Designing an antibody Fv against a bacterial glycosyltransferase

How can an antibody cover exposed hydrocarbon while satisfying the charges around it? This site on a bacterial glycosyltransferase family 4 protein is largely helical, with leucines lying among glutamates and lysines. Burying a leucine is generally rewarding, whereas burying an unpartnered charge is costly. Each replacement is judged from a model of the complex, so all structures and outcomes here are computed, not measured.

Target: MSWIGSPSTVKYLETIKEPLQQLAKKIEYKLRVIGAEFNLPDVQVEGLPWSEATEVENIANADIGIMPLLDSPWERGKCGYKLIQYMACSLPVIASPIGVNNEIVEDGINGYLANNALQWLEQLESLLLDANLRQQMGLKGREKVE

Starting Fv: VH: EVQLQESGPSLVKPSQTLSLTCSVTGDSIDYFLYSWIRKFPGNKLEYMGYIYSTGDTDYHPSLKSRISITRDTSKNQYYLQLNSVTTEDTATYYCASNGLEVWGAGTTVTVSS VL: DIVLTQSPATLSVTPGDSVSLSCRASQSVKQFLHWYQQKSHESPRLLIKYASSLVSGIPSRFSGSGSGTDFTLSINSVETEDFGMYFCQQRKDEPATFGGGTKLEIK

Co-folded model of the target and the binder:
Amino acid sequence: MSWIGSPSTVKYLETIKEPLQQLAKKIEYKLRVIGAEFNLPDVQVEGLPWSEATEVENIANADIGIMPLLDSPWERGKCGYKLIQYMACSLPVIASPIGVNNEIVEDGINGYLANNALQWLEQLESLLLDANLRQQMGLKGREKVE
Amino acid sequence: EVQLQESGPSLVKPSQTLSLTCSVTGDSIDYFLYSWIRKFPGNKLEYMGYIYSTGDTDYHPSLKSRISITRDTSKNQYYLQLNSVTTEDTATYYCASNGLEVWGAGTTVTVSS
Amino acid sequence: DIVLTQSPATLSVTPGDSVSLSCRASQSVKQFLHWYQQKSHESPRLLIKYASSLVSGIPSRFSGSGSGTDFTLSINSVETEDFGMYFCQQRKDEPATFGGGTKLEIK
């Protein structure tokens, strides 16, 4: 799975650390972190620097795009650019149900909206276990952003 | 690996408080959520509520006014308290981990005079 | 609350038969429907998660299908240890809810 962001937004990954660690006990996966440093015990993290030249390839090679957020007035005003990037690469997405994410993510169609740690765990696990669902959702996300 | 065991009284009088303990052995700290579920006579299951590793709780709305779920991480124990019980609270009570992957053996509680 | 309706309430079969158990949700739960088995004097056992993902250690004669509101648990060639109660559960919306169960019995 892939997360793209910056040093100022990497803190949002902390909100789902327990789901990520719990999944790593059951399923082999890599968390690709683009544009920031992040490490998590017992989770295989692949850190990549952000660059314009490699951005699309480093996103497109992933299987799932994630956008966790904290719920605050500031986060509610964020644009959904990260989700658009994932969907343009035909990735299913899981995002916090905050701001424009609620409009970009059609829950159950092109991705999922996860509001708590258990939902993050189960939605991630369901996509990790089901390649056909990932492909179908990725296609729906690509259709939406084209 | 992880084992869950419920304990507490098998008989409680109406209007009293039902108190149960879930004892967790093995890798209990790694789960971030523990739940309480009960099975009524007639095989109806009810998800009562849960507690996160952080201590935050969420309760079934029908129970919200009389349920309390707490923890003692130093003992690897999770607690259910249900106030003002009636005979309708007679059930087998279970604790379970995260997505209900691991269940305790269950403890049957009868509410009777 | 999302109501899960299981049918039939009781299903009587001979070992070796293949069966299907139905679970219908009052509104979409997407893929987030799970199946449990409970034998007499035992705690529930998770069989299938996310509608169709078989849990490790569960025999391959069990399978799940469906999404949205209509779900099926199938057992190919029922064995004597398969008799008991079967429950579906959703965790898409809070509160999490269970179906009323299907009793699978011999005969």

Numbering is sequential along each chain. Binder residues are marked VH or VL, and unmarked residues are the target's. Each mutant is made from and compared with the current lead, initially the starting Fv.

1. Problem: Are VH Asp27Arg, VH Asp30Ser and VL Tyr50Phe together favourable or unfavourable for predicted binding? Solution: Strongly unfavourable. In the current lead, VH Asp27 has no steady contact, VH Asp30 forms a salt bridge with Lys25, and VL Tyr50 lies against Glu122, Glu125, Ser126 and Leu129, hydrogen-bonding to Glu125. The mutant cannot be placed reliably, perhaps because it lacks the groups that make both polar links.

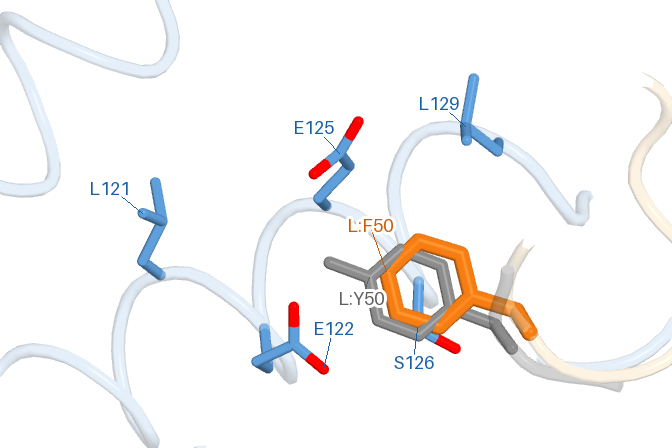
VL Tyr50Phe near Glu122, Glu125 and Leu129, with the old side chain gray, the new one orange and target residues blue. The close-ups each come from a single predicted structure, whose polar contacts are dashed; only those that persist from model to model count as bonds in the text.

2. Problem: Does VH Gly99Leu with VL Glu94Asn weaken or strengthen the modelled association? Solution: It strengthens it, and this mutant becomes the current lead. VH Gly99 only grazes Leu118 and Glu122, whereas leucine packs against Leu121 and Glu122. VL residue 94 gives up its hydrogen bond to Asn116. Elsewhere, VH Asn98 bonds to Lys26 and VL Lys30 pairs with Asp107. Filling space beside a target leucine plausibly helps, though neither replacement is tested alone.

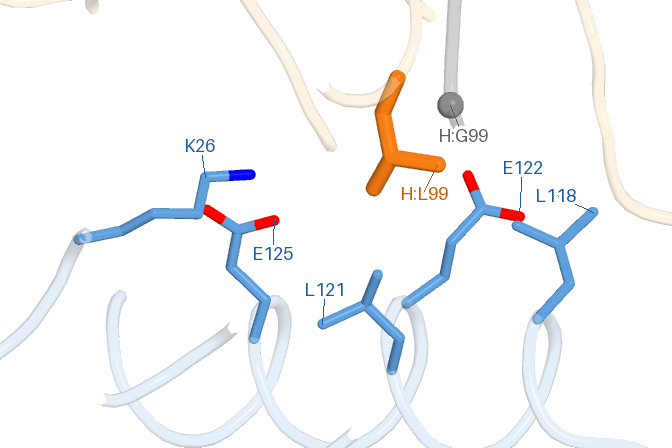
VH Gly99Leu beside Leu118, Leu121 and Glu122.

3. Problem: Is VL Lys30Thr with VL Ser53Met predicted to be beneficial, detrimental or neutral? Solution: Roughly neutral, so the current lead stays. Threonine loses the salt bridge to Asp107 but packs on Asp107 and Gly108, and methionine meets Leu129 as serine does. VL His34 gains a hydrogen bond to Glu122, while VH Asp30 loses its Lys25 bridge. Gains and losses may cancel.

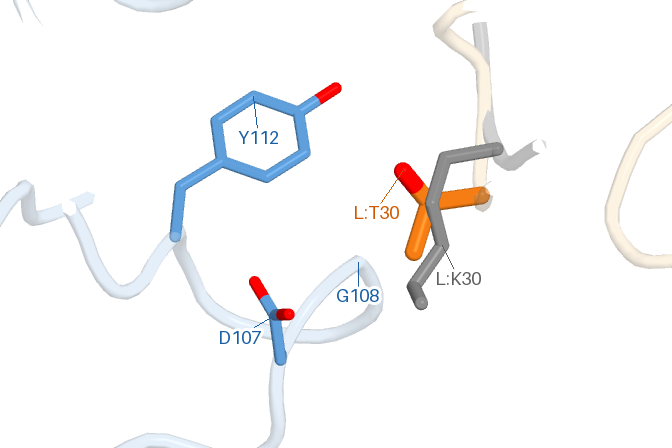
VL Lys30Thr beside Asp107, Gly108 and Tyr112.

4. Problem: What is the computed binding verdict on VH Phe32Tyr, VH Asn98Arg and VL Phe32Ile? Solution: Much weaker binding. VH Phe32 rests on Glu18, Gln22 and Leu121, but tyrosine moves to Lys25. Arginine forfeits the hydrogen bond to Lys26 and brings a like charge near it. VL Ile32 keeps Glu122 and Gln123 but misses the Tyr112 ring. Any of these could contribute.

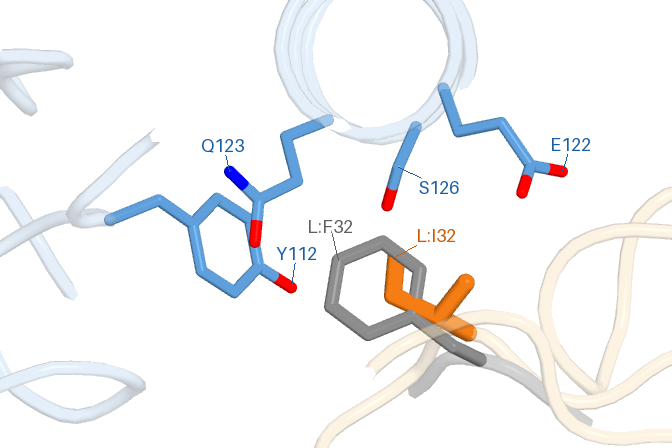
VL Phe32Ile beside Tyr112, Glu122 and Gln123.

5. Problem: Do the predictions make VH Phe32His with VH Leu99Trp favourable or unfavourable? Solution: Very unfavourable. The smaller, more polar histidine leaves Glu18 and Leu121 and only brushes Gln22. Tryptophan keeps Leu121 and trades Glu122 for Leu118, while the Lys25 salt bridge disappears. Extra bulk at VH 99 apparently cannot make up for these losses, and may itself fit poorly.

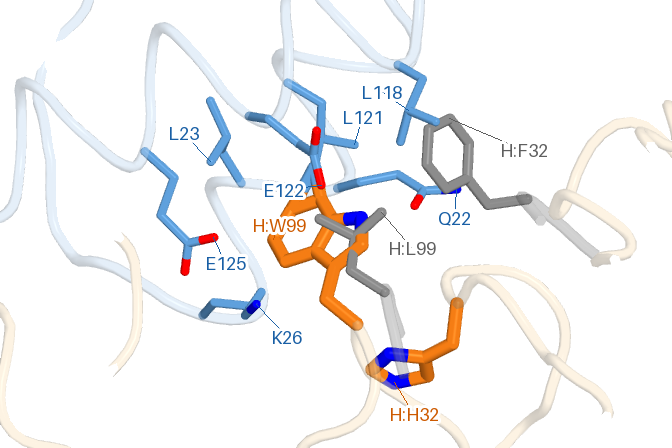
VH Leu99Trp and VH Phe32His near Gln22, Leu118 and Leu121.

6. Problem: Should VH Asp30Val with VL Tyr50Leu weaken or strengthen the association? Solution: It is predicted to weaken it greatly. No dependable pose emerges, so the new contacts are unknown. Valine cannot pair with Lys25, and leucine offers neither a flat ring nor a hydroxyl for Glu125. As in the first mutant, removing both polar links may be responsible.

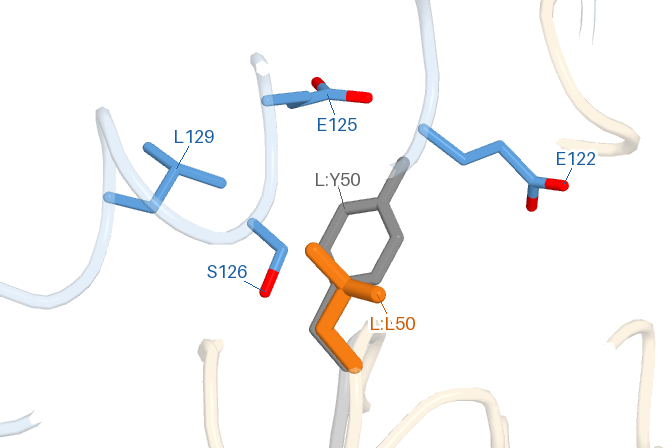
VL Tyr50Leu laid onto the earlier design's pose, near Glu122, Glu125, Ser126 and Leu129.

7. Problem: Which label fits the prediction for VL Tyr50Thr with VL Arg91His: beneficial, detrimental or neutral? Solution: Highly detrimental. Of tyrosine's partners, the short threonine retains only Glu122. Histidine exchanges arginine's salt bridge to Glu122 for a hydrogen bond, and also reaches Asn116, Leu118 and Gln119. The Fv shifts, pulling VH Phe32 off Glu18 and Leu121. The new contacts seem a poor substitute for the original seating.

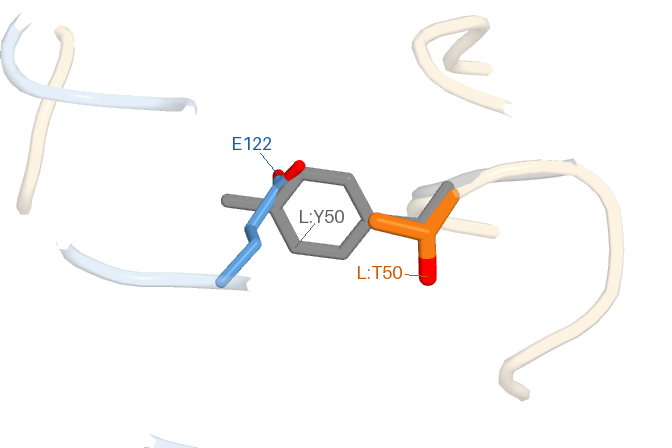
VL Tyr50Thr beside Glu122, with the old binder laid onto the new pose.

8. Problem: What is the modelled verdict on VL Phe32Leu with VL Tyr50Phe? Solution: Weaker binding. Leucine holds Tyr112 and Glu122 but loses Gln123. VL Phe50 preserves tyrosine's packing, yet cannot hydrogen-bond to Glu125. The salt bridge to Asp107 also goes. The hydroxyl may matter, although the companion replacement shares the suspicion.

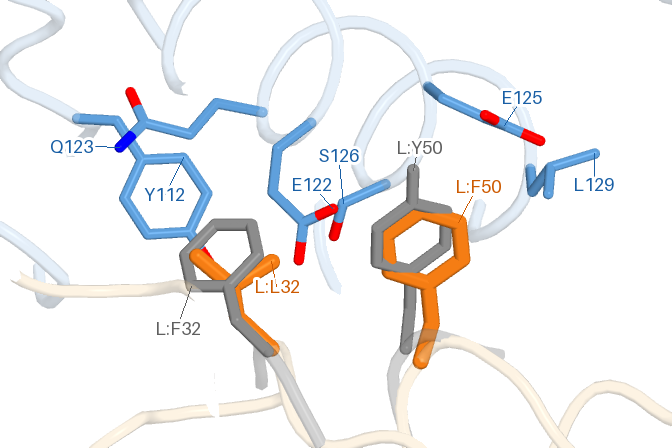
VL Tyr50Phe and VL Phe32Leu near Tyr112, Gln123 and Glu125.

9. Problem: Are VH Asp30Pro, VH Tyr52His and VL Tyr50Phe expected to be favourable or unfavourable together? Solution: Unfavourable. Proline swaps the Lys25 salt bridge for a backbone hydrogen bond with Gln22. Histidine packs on Glu18, where VH Tyr52 has no steady contact. VL Phe50 again packs without bonding to Glu125, a loss common to all replacements tried there and a plausible cost.

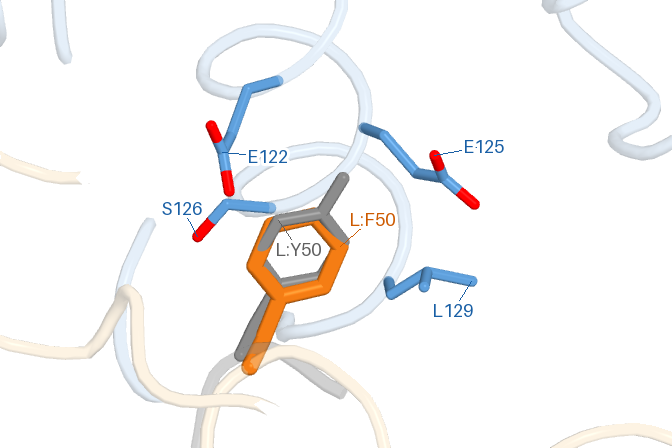
VL Tyr50Phe beside Glu122, Glu125, Ser126 and Leu129.

10. Problem: Does VH Asn98Val with VL Arg91Lys weaken or strengthen the computed association? Solution: It weakens it sharply. Valine cannot hydrogen-bond to Lys26 and scarcely reaches Leu118 and Leu121. Lysine keeps the salt bridge to Glu122, while VL Lys49 and VL Ser53 leave Leu129. Arginine's broader hydrogen-bonding group may fit better, but the contacts do not fully explain so large a drop.

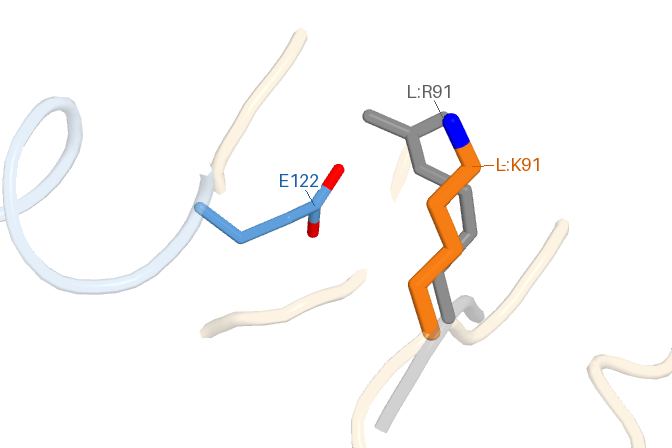
VL Arg91Lys beside Glu122.

11. Problem: In the model, is VH Phe32Thr with VH Glu101Phe beneficial, detrimental or neutral? Solution: Severely detrimental. Threonine abandons Glu18 and Leu121, merely skimming Gln22 and Lys25. Replacing VH Glu101 removes a like charge near Glu125, but also the salt bridge to Lys26, and the new ring makes only glancing contacts. Lost packing and lost charge pairing probably outweigh the relief.

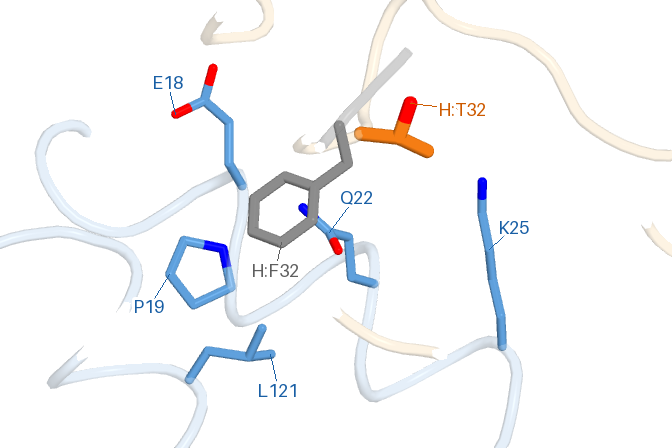
VH Phe32Thr near Glu18, Gln22, Lys25 and Leu121.

12. Problem: What verdict does VL Phe32Trp with VL His34Leu receive? Solution: Far weaker predicted binding. In the current lead, VL Phe32 sits against Tyr112, Glu122 and Gln123, and VL His34 just reaches Glu122. The mutant has no trustworthy pose. A larger ring might crowd this spot, or leucine might suit the nearby carboxylate poorly.

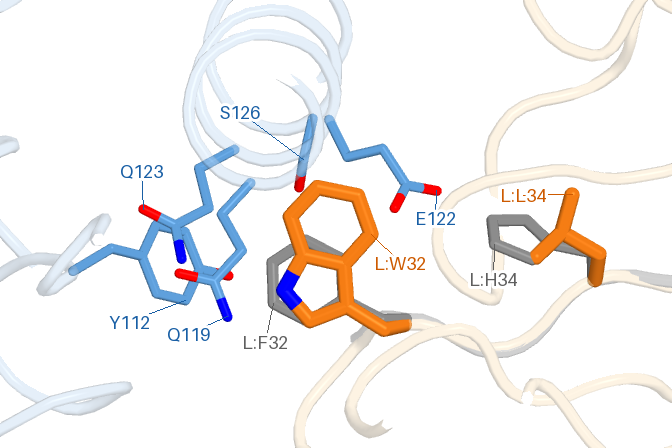
VL Phe32Trp and VL His34Leu laid onto the earlier design's pose, near Tyr112, Glu122 and Gln123.

13. Problem: Is VH Phe32Trp with VH Leu99Val favourable or unfavourable for modelled binding? Solution: Neither; it looks neutral, and the current lead stays. Tryptophan loses Glu18, keeps Gln22 and Leu121, and adds Ala117 and Leu118. Valine withdraws from Leu121 and Glu122 to Leu118, and VH Asn98 loses its Lys26 bond. Unlike tyrosine, histidine and threonine at VH 32, tryptophan still covers Leu121, which may explain the tolerance.

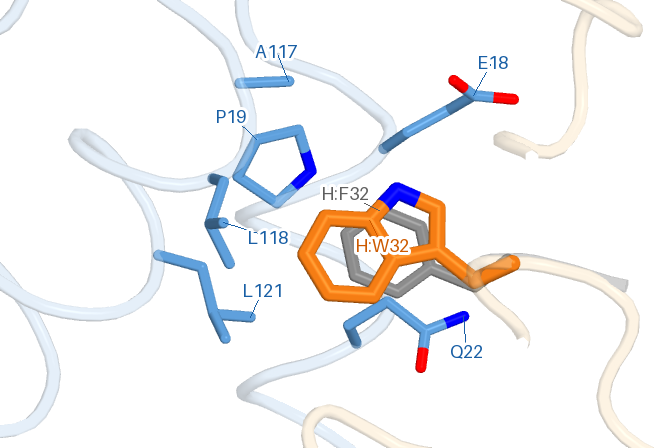
VH Phe32Trp near Gln22, Ala117, Leu118 and Leu121.

14. Problem: Is VH Leu33Ile with VL Ser53Gly predicted to weaken or strengthen the association? Solution: To weaken it. Isoleucine packs on Leu118 as leucine does, but glycine has no side chain to meet Leu129. VL Lys49 also leaves Leu129, and the Asp107 salt bridge breaks. Uncovering Leu129 is one possible cause.

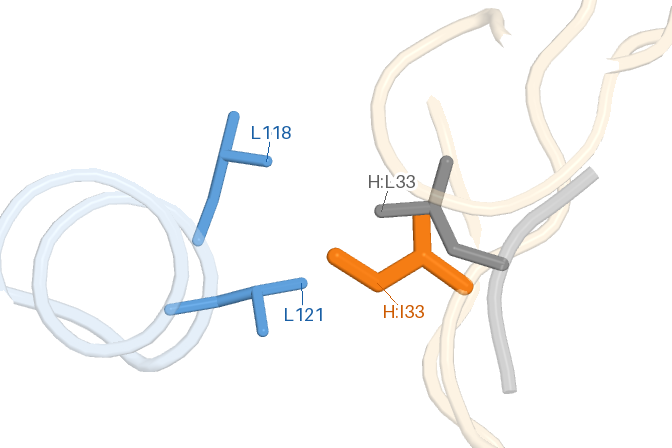
VH Leu33Ile beside Leu118 and Leu121.

15. Problem: Are VH Leu33Val, VH Asp56Glu and VL Lys30Gln together computed to be beneficial, detrimental or neutral? Solution: Beneficial, making this mutant the current lead. Valine stays on Leu118, which VH Phe32 now reaches too, and VH 56 has no steady contact before or after. Glutamine trades the salt bridge for hydrogen bonds to the side chain and backbone of Asp107, and packs on Asp107, Gly108 and Tyr112. That closer fit may help, though credit cannot be assigned to one replacement.

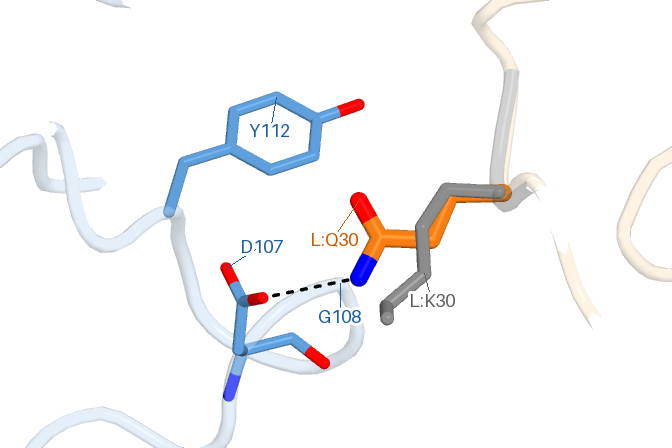
VL Lys30Gln beside Asp107, Gly108 and Tyr112.

The best design carries VH Leu33Val, VH Asp56Glu, VH Gly99Leu, VL Lys30Gln and VL Glu94Asn. Its interface is confidently modelled, and its predicted binding is far better than that of the starting Fv.

Final Fv: VH: EVQLQESGPSLVKPSQTLSLTCSVTGDSIDYFVYSWIRKFPGNKLEYMGYIYSTGETDYHPSLKSRISITRDTSKNQYYLQLNSVTTEDTATYYCASNLLEVWGAGTTVTVSS VL: DIVLTQSPATLSVTPGDSVSLSCRASQSVQQFLHWYQQKSHESPRLLIKYASSLVSGIPSRFSGSGSGTDFTLSINSVETEDFGMYFCQQRKDNPATFGGGTKLEIK

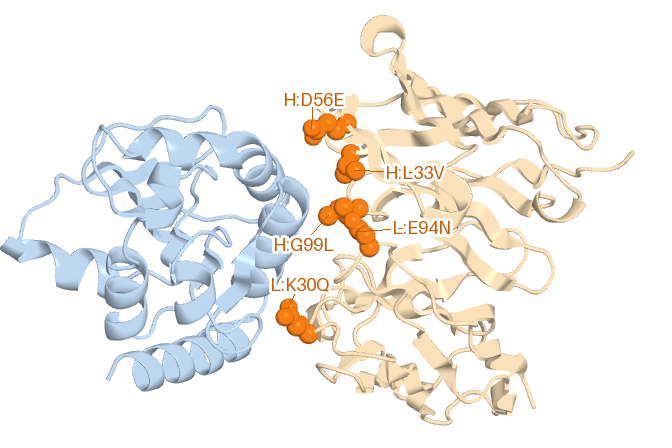
The whole final complex, with the target pale blue, the binder pale orange and side chains that differ from the start as orange spheres.

What does this target want from a binder? Since replacements always come in groups, the preferences are inferences. The predictions favour nonpolar cover over Leu118 and Leu121: a large hydrophobic ring at VH 32, with aliphatic side chains such as valine at VH 33 and leucine at VH 99. They favour phenylalanine at VL 32 against Tyr112, and tyrosine at VL 50 to cover Leu129 while bonding to Glu125.

Around that packing, they favour complementary polar partners: VH Asp30 for Lys25, VH Asn98 and VH Glu101 for Lys26, VL Arg91 for Glu122, VL Lys49 for Glu125, and VL Gln30 and VL Lys92 for Asp107. They disfavour combinations that put smaller or more polar side chains at VH 32, resize VL Phe32, remove the VL Tyr50 hydroxyl, uncover Leu129, or substitute hydrocarbon for the partners of the target's lysines.